# Mutating a minibinder against an XRE family regulator

The target was an XRE family transcriptional regulator from Alphaproteobacteria.

Target sequence: MSSDNVNFNRIMAGLEEVGDIVEGRSVPARVHAPAEVDVRAIRQRLGLSQNAFAARFGFSASAVKDWEQHRRRPEAAARILLTVIDREPAAVERALAYG

Starting binder: MSMKERIIEALKKIASKLGPDQRVLIETVIYLLENNKIDLARELLENIAIAFPELNKYGIDKIIEYIEKMQ

This is the structural model for those sequences.
Amino acid sequence: MSSDNVNFNRIMAGLEEVGDIVEGRSVPARVHAPAEVDVRAIRQRLGLSQNAFAARFGFSASAVKDWEQHRRRPEAAARILLTVIDREPAAVERALAYG
Amino acid sequence: MSMKERIIEALKKIASKLGPDQRVLIETVIYLLENNKIDLARELLENIAIAFPELNKYGIDKIIEYIEKMQ
């Protein structure tokens, strides 16, 4: 446990050494996590059926249907991923395939 | 080692500690950085930090600041 934290801190210290002119952005109060995501709009712009969209991006088909019918809202991780799928779908496909 | 390469190494270490839903998000950041989509990588990582504040213990805030300096 603690040895992993030491290695991580060493890596971060190296990053600071390279270019640490960080002015105190001590409060990154960026409140723009997506609260609403239009799943249907994203899917339709990509030209995918619900089943194809789910398969391509690692969602269950029932989840995609429920989101579009507003029976459920996507979880935070899914909402974030959907915003990236909207703008750069290849990045998400690549990350899921693990290369 | 460049700053981008150091950031990617840190993100890979973070990803190895995460469950699958959070891991895919960090791996997407890594891919975006590797393909010079720096603005989108930063935005994604910012959204991750807001949505999962418990990940800030891994230095996500500092990584975001370093990505900003790459631009």

All structures and binding effects described here were computed predictions, not experimental measurements.

## 1. G59I

The binder's Gly59 sat in a loop, with no lasting hold on the target. With isoleucine there, the variant ranked about level with the starting sequence, which remained the working design. Ile59 found no steady partner either, so the added hydrophobic surface probably went unused.

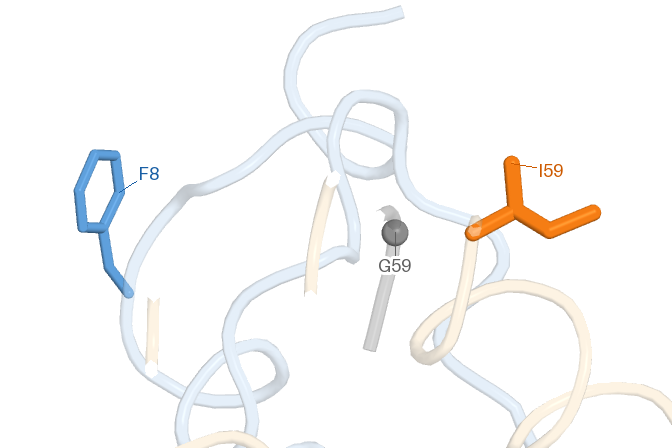
G59I and target Phe8, with the old residue in gray, the new one in orange and the target's in blue. These views use one predicted model apiece and draw its polar contacts as dashes; some don't hold up in repeat predictions, and the text doesn't count them.

## 2. T28L

Thr28, on the binder's second helix, rested against target Ala91. Changing it to leucine made little difference, and the mutation was not kept. Leu28 reached target Val84 and Val92, but the binder moved, separating its Leu32 from target Ala91 and bringing its Asp21 near the target's like-charged Glu75. Gains and costs may have cancelled.

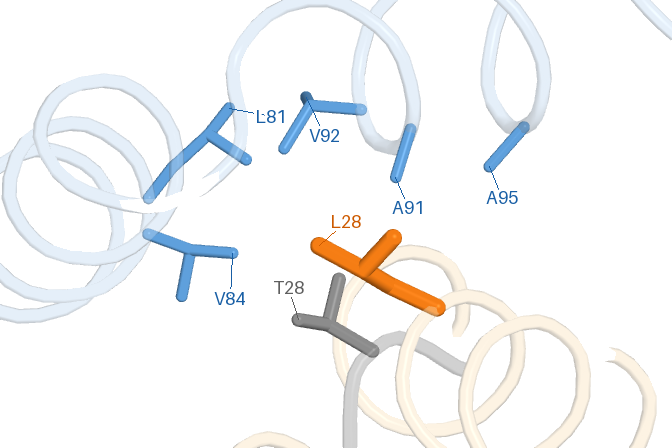
T28L among target Leu81, Val84, Ala91, Val92 and Ala95.

## 3. E43I

On the binder's third helix, Glu43 formed a salt bridge with target Arg87. An isoleucine substitution ranked worse. The complex could no longer be modelled reliably, perhaps because the charge pair had helped to position the binder.

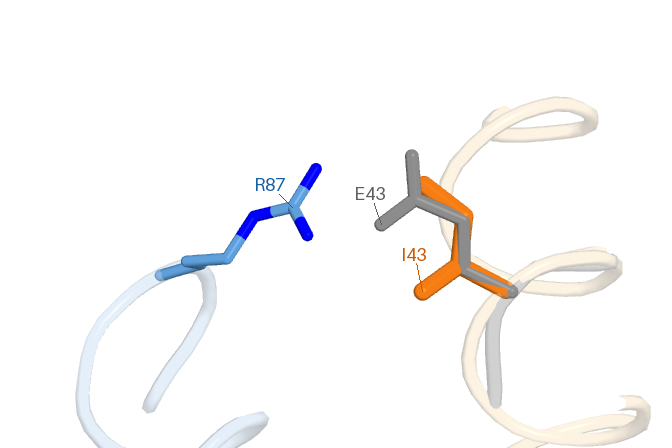
E43I overlaid on the earlier pose, beside target Arg87.

## 4. E43A

Alanine was next to replace the binder's Glu43, the partner of target Arg87. The calculation disfavored it, and again no dependable binding arrangement emerged. Since alanine is small, the missing carboxylate seemed a likelier cause than crowding.

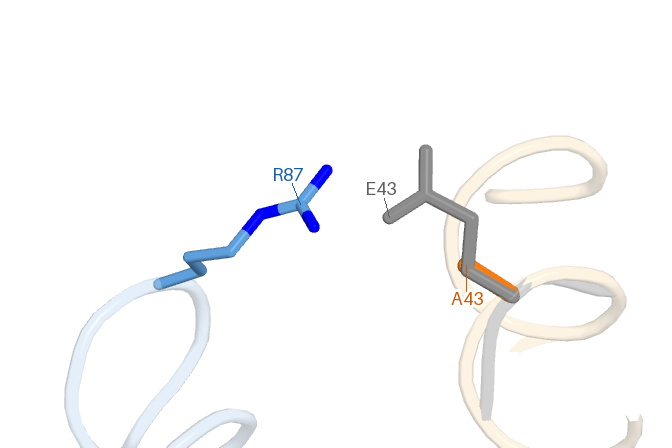
E43A superimposed on the earlier pose, with target Arg87.

## 5. Y66A

Tyr66, in the binder's fifth helix, touched target Leu15 and hydrogen-bonded to the backbone of target Glu16. Trimming it to alanine left predicted affinity essentially unchanged, and the working design kept tyrosine. Ala66 made no persistent contact, suggesting that the ring's interactions were dispensable.

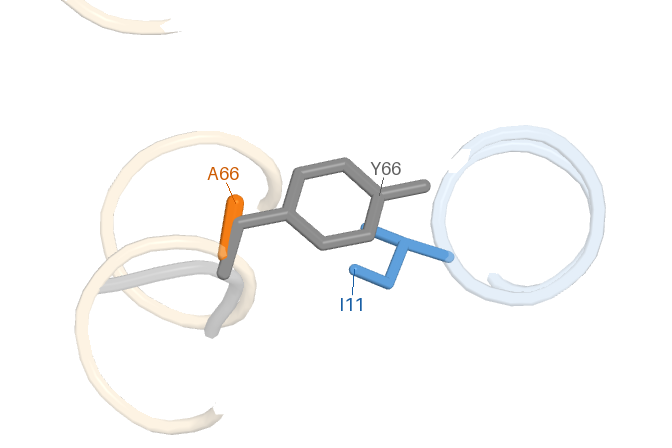
Y66A and target Ile11, with the old binder placed on the new pose.

## 6. N47F

The binder's Asn47 lay on the third helix against target Ile80. Phenylalanine in its place was expected to reduce affinity. No trustworthy pose was available to explain why, though a rigid aromatic ring may have been too large for the space.

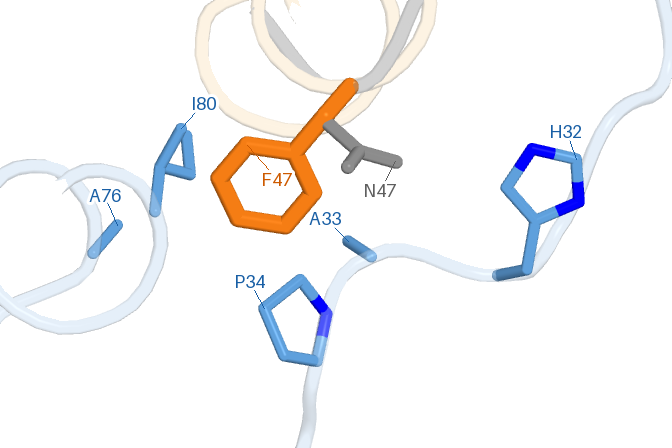
N47F laid over the earlier pose, near target His32, Ala33, Pro34, Ala76 and Ile80.

## 7. L44I

Leu44, also on the binder's third helix, contacted target Val84. The isoleucine variant ranked far better and became the working design.

Ile44 still met Val84, but the binder settled differently and its second helix gained contacts: Val24 with target Leu81, Glu27 with target Ala95, and Thr28 with target Val84. Isoleucine is the same size as leucine but branches closer to the backbone. That change of shape plausibly let both helices fit this hydrophobic surface more closely.

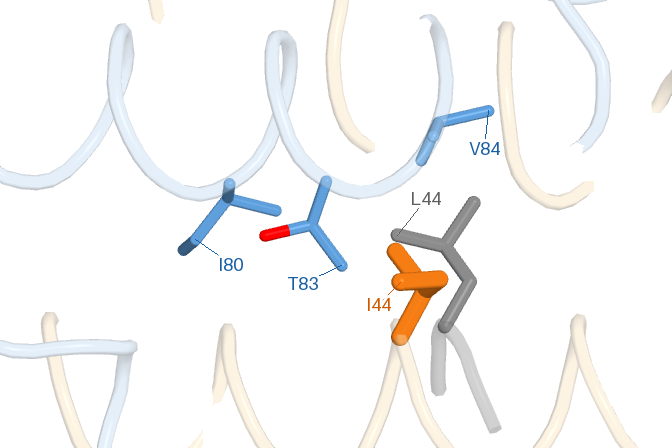
L44I alongside target Ile80, Thr83 and Val84.

## 8. F52I

From a binder loop, Phe52 leaned on target Ala77. With isoleucine there, the variant was expected to be a weaker binder. Ile52 touched target Ala77 and Ile80, but binder Thr28, Tyr31 and Ile48 lost their respective contacts with target Val84, Ala90 and Ile80. The ring may have supported a pose that suited the wider interface.

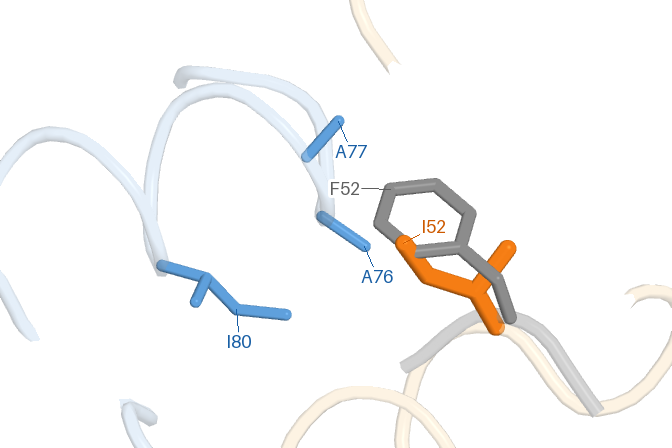
F52I by target Ala76, Ala77 and Ile80, with the old binder aligned to the new pose.

## 9. T28W

In the working design, binder Thr28 touched target Val84 and Ala91. Tryptophan at this site was strongly disfavored by the calculation.

Trp28 reached target Leu81, Val84, Val92 and Ala95, and binder Tyr31 gained hydrogen bonds to the target backbone. However, binder Val24 left target Leu81 and Leu96, while binder Glu27 left Ala95. Leucine had been tolerated earlier, so the much larger indole probably exceeded the available room and displaced its neighbors.

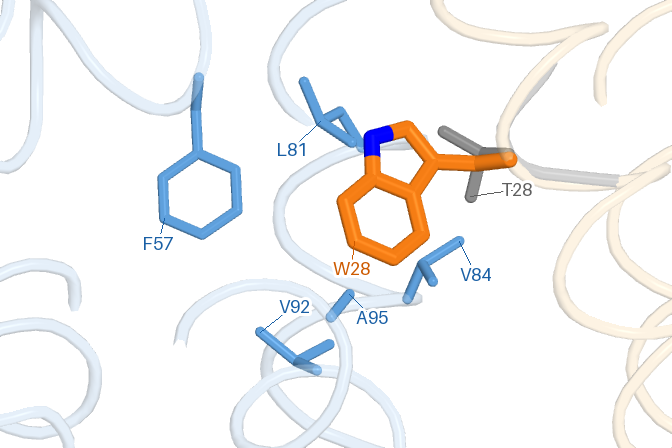
T28W amid target Phe57, Leu81, Val84, Val92 and Ala95, with the old binder overlaid on the new pose.

## 10. E43L

The binder's Glu43 now only grazed target Arg87. Mutation to leucine gave a variant that ranked worse. Leu43 met target Val31, and binder Asn47 gained packing and a backbone hydrogen bond with target Ala33. These gains did not explain the decline, but glutamate may have offered useful electrostatic attraction even without close contact.

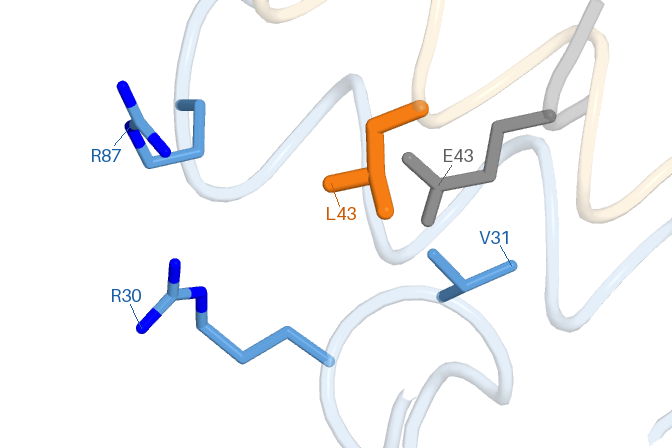
E43L with target Arg30, Val31 and Arg87.

## 11. N35D

Asn35, on the binder's second helix, had no consistent target partner. Changing it to aspartate was expected to enhance affinity, and N35D joined L44I in the working design.

Asp35 formed a salt bridge with target Arg94, as did its binder neighbor Glu34. As the pose adjusted, binder Tyr31 exchanged target Ala90 for Ala95, and binder Tyr66 met target Ile11. Aspartate adds negative charge with little change in shape, so attraction to the arginine was the likely benefit.

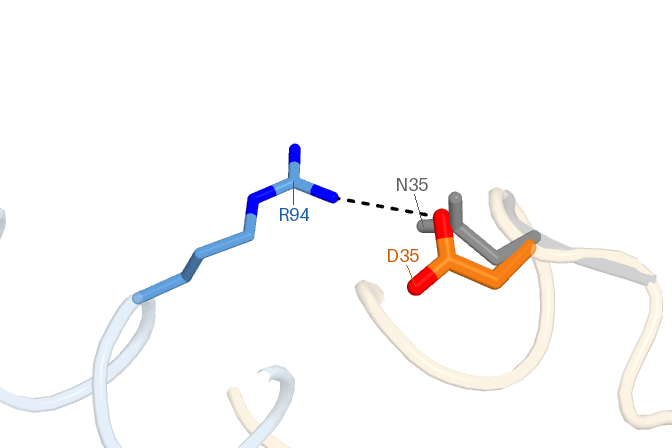
N35D and target Arg94, with the old binder superimposed on the new pose.

## 12. E43G

Binder Glu43 was again salt-bridged to target Arg87 in the updated working design. Removing the side chain with a glycine mutation was expected to reduce affinity. Gly43 held no steady contact, and binder Ile50 parted from target His32. Glycine can destabilize helices, but the lost charge was the simplest explanation common to every replacement here.

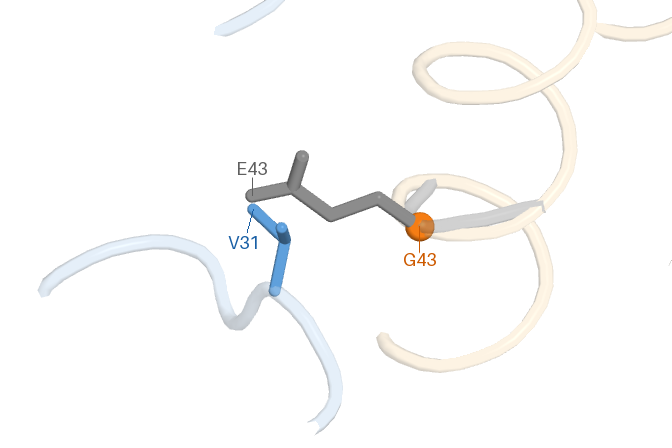
E43G and target Val31, with the old binder set onto the new pose.

## 13. L40Q

Leu40, on the binder's third helix, nestled against target Arg87 and Glu88. The glutamine variant ranked worse. Gln40 touched and hydrogen-bonded to Glu88 but no longer met Arg87, while binder Ile44 and Ile50 lost target Thr83 and His32, respectively. Charged side chains have nonpolar stems, which leucine may have covered better.

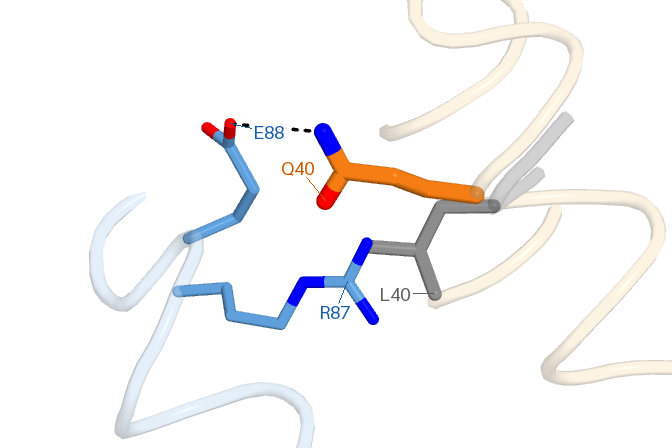
L40Q next to target Arg87 and Glu88.

## 14. F52I

This loop mutation returned with N35D in place, where binder Phe52 contacted target Ala76 and Ala77. Once more, the calculation disfavored it. Ile52 kept both alanines and added target Ile80, but losses elsewhere included the salt bridge between binder Glu34 and target Arg94. As before, replacing the ring appeared to disturb distant contacts.

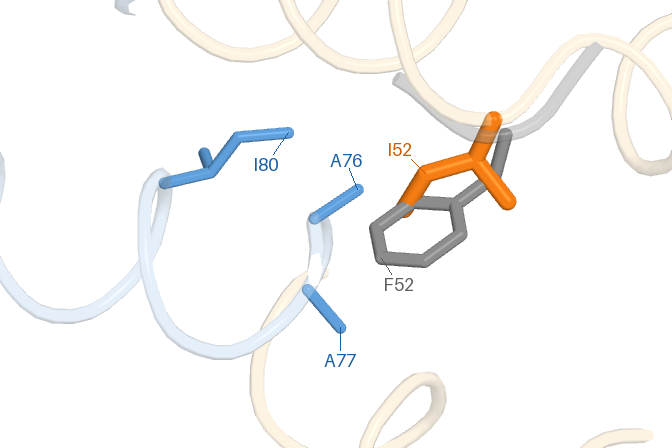
F52I near target Ala76, Ala77 and Ile80, with the old binder laid over the new pose.

## 15. K13L

Lys13, in the binder's first helix, lacked a stable target contact. A leucine there ranked about the same and was not carried forward. Leu13 touched target Phe8, and binder Met3 and Arg6 also found partners, while binder Tyr66 traded target Ile11 for a hydrogen bond to the target backbone. As with Y66A, contacts in this region seemed to matter little.

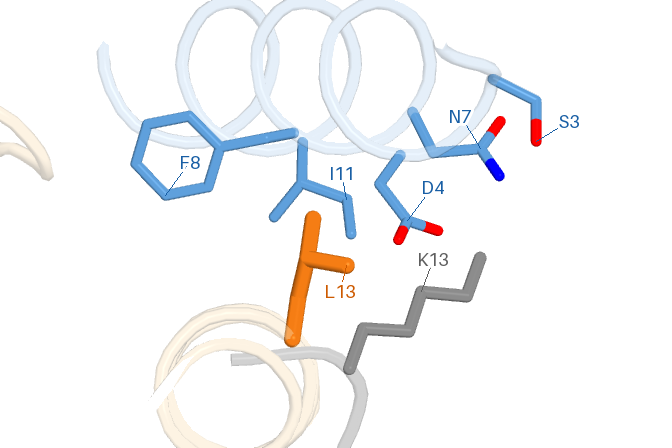
K13L with target Ser3, Asp4, Asn7, Phe8 and Ile11.

## 16. L32W

On the binder's second helix, Leu32 fitted among target Val84, Glu88 and Ala91. The tryptophan variant was expected to be a much weaker binder. Its placement on the target was uncertain, leaving no contacts to interpret, but the bulky ring plausibly overfilled the site.

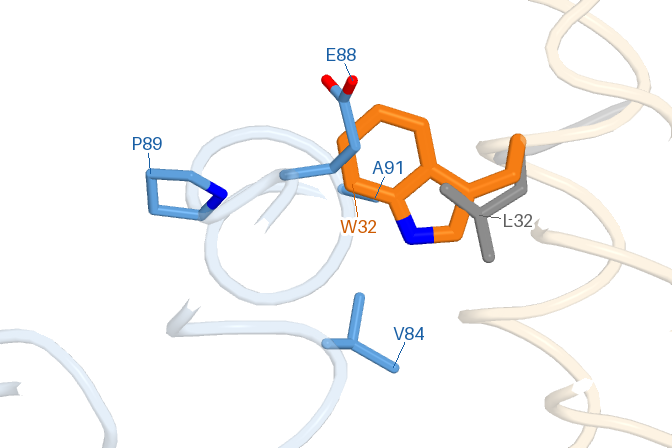
L32W overlaid on the earlier pose, among target Val84, Glu88, Pro89 and Ala91.

## 17. E27I

The binder's Glu27, also on the second helix, lay against target Ala95. Isoleucine was favored by the calculation and entered the working design. In a shifted pose, Ile27 retained Ala95 and added target Tyr98. A hydrophobic side chain probably suited that methyl group and aromatic ring better than a carboxylate did.

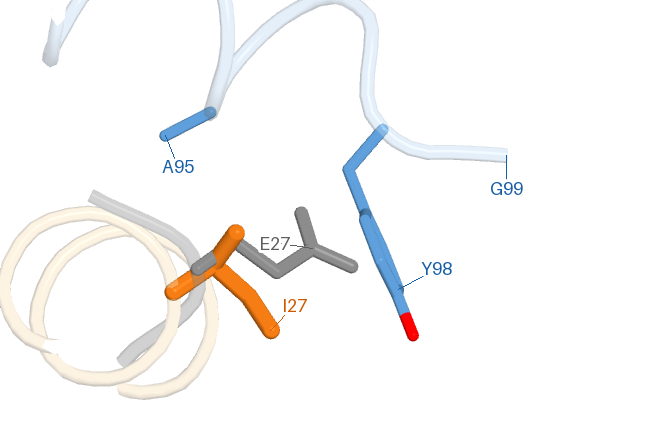
E27I beside target Ala95, Tyr98 and Gly99.

## What the predictions favored

The best design combined L44I, N35D and E27I. It ranked far better than the starting binder and had a confidently predicted interface.

Final binder: MSMKERIIEALKKIASKLGPDQRVLIITVIYLLEDNKIDLAREILENIAIAFPELNKYGIDKIIEYIEKMQ

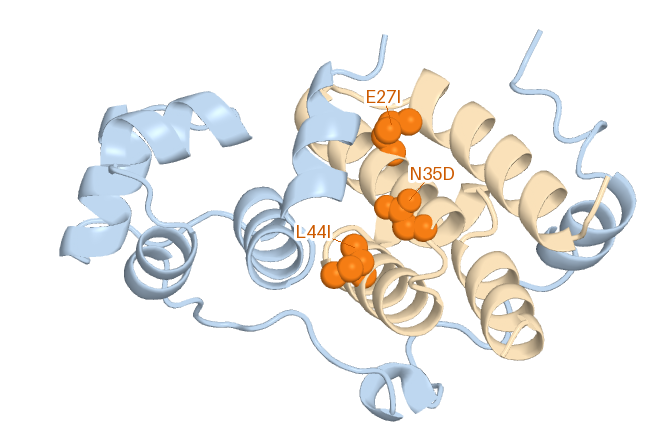
The final complex, with the target in pale blue, the binder in pale orange and the mutated side chains as orange spheres.

The predictions favored medium-sized hydrophobic side chains where the binder's second and third helices met the target. Binder Ile44 and Leu32 covered target Val84, Leu40 lay along target Arg87 and Glu88, and Ile27 reached target Ala95 and Tyr98. At binder position 52, phenylalanine was preferred to isoleucine against target Ala76 and Ala77. Around this core, the calculation favored acidic residues facing arginines: binder Asp35 with target Arg94, and binder Glu43 with target Arg87.

The changes to avoid in the binder, by these predictions, were large aromatics at positions 28, 32 and 47, a polar glutamine at 40, and loss of the acid at 43. Mutations at 13, 59 and 66 made little difference. Extra contacts at one residue were a poor guide alone, and appeared to help only when the rest of the interface stayed well seated.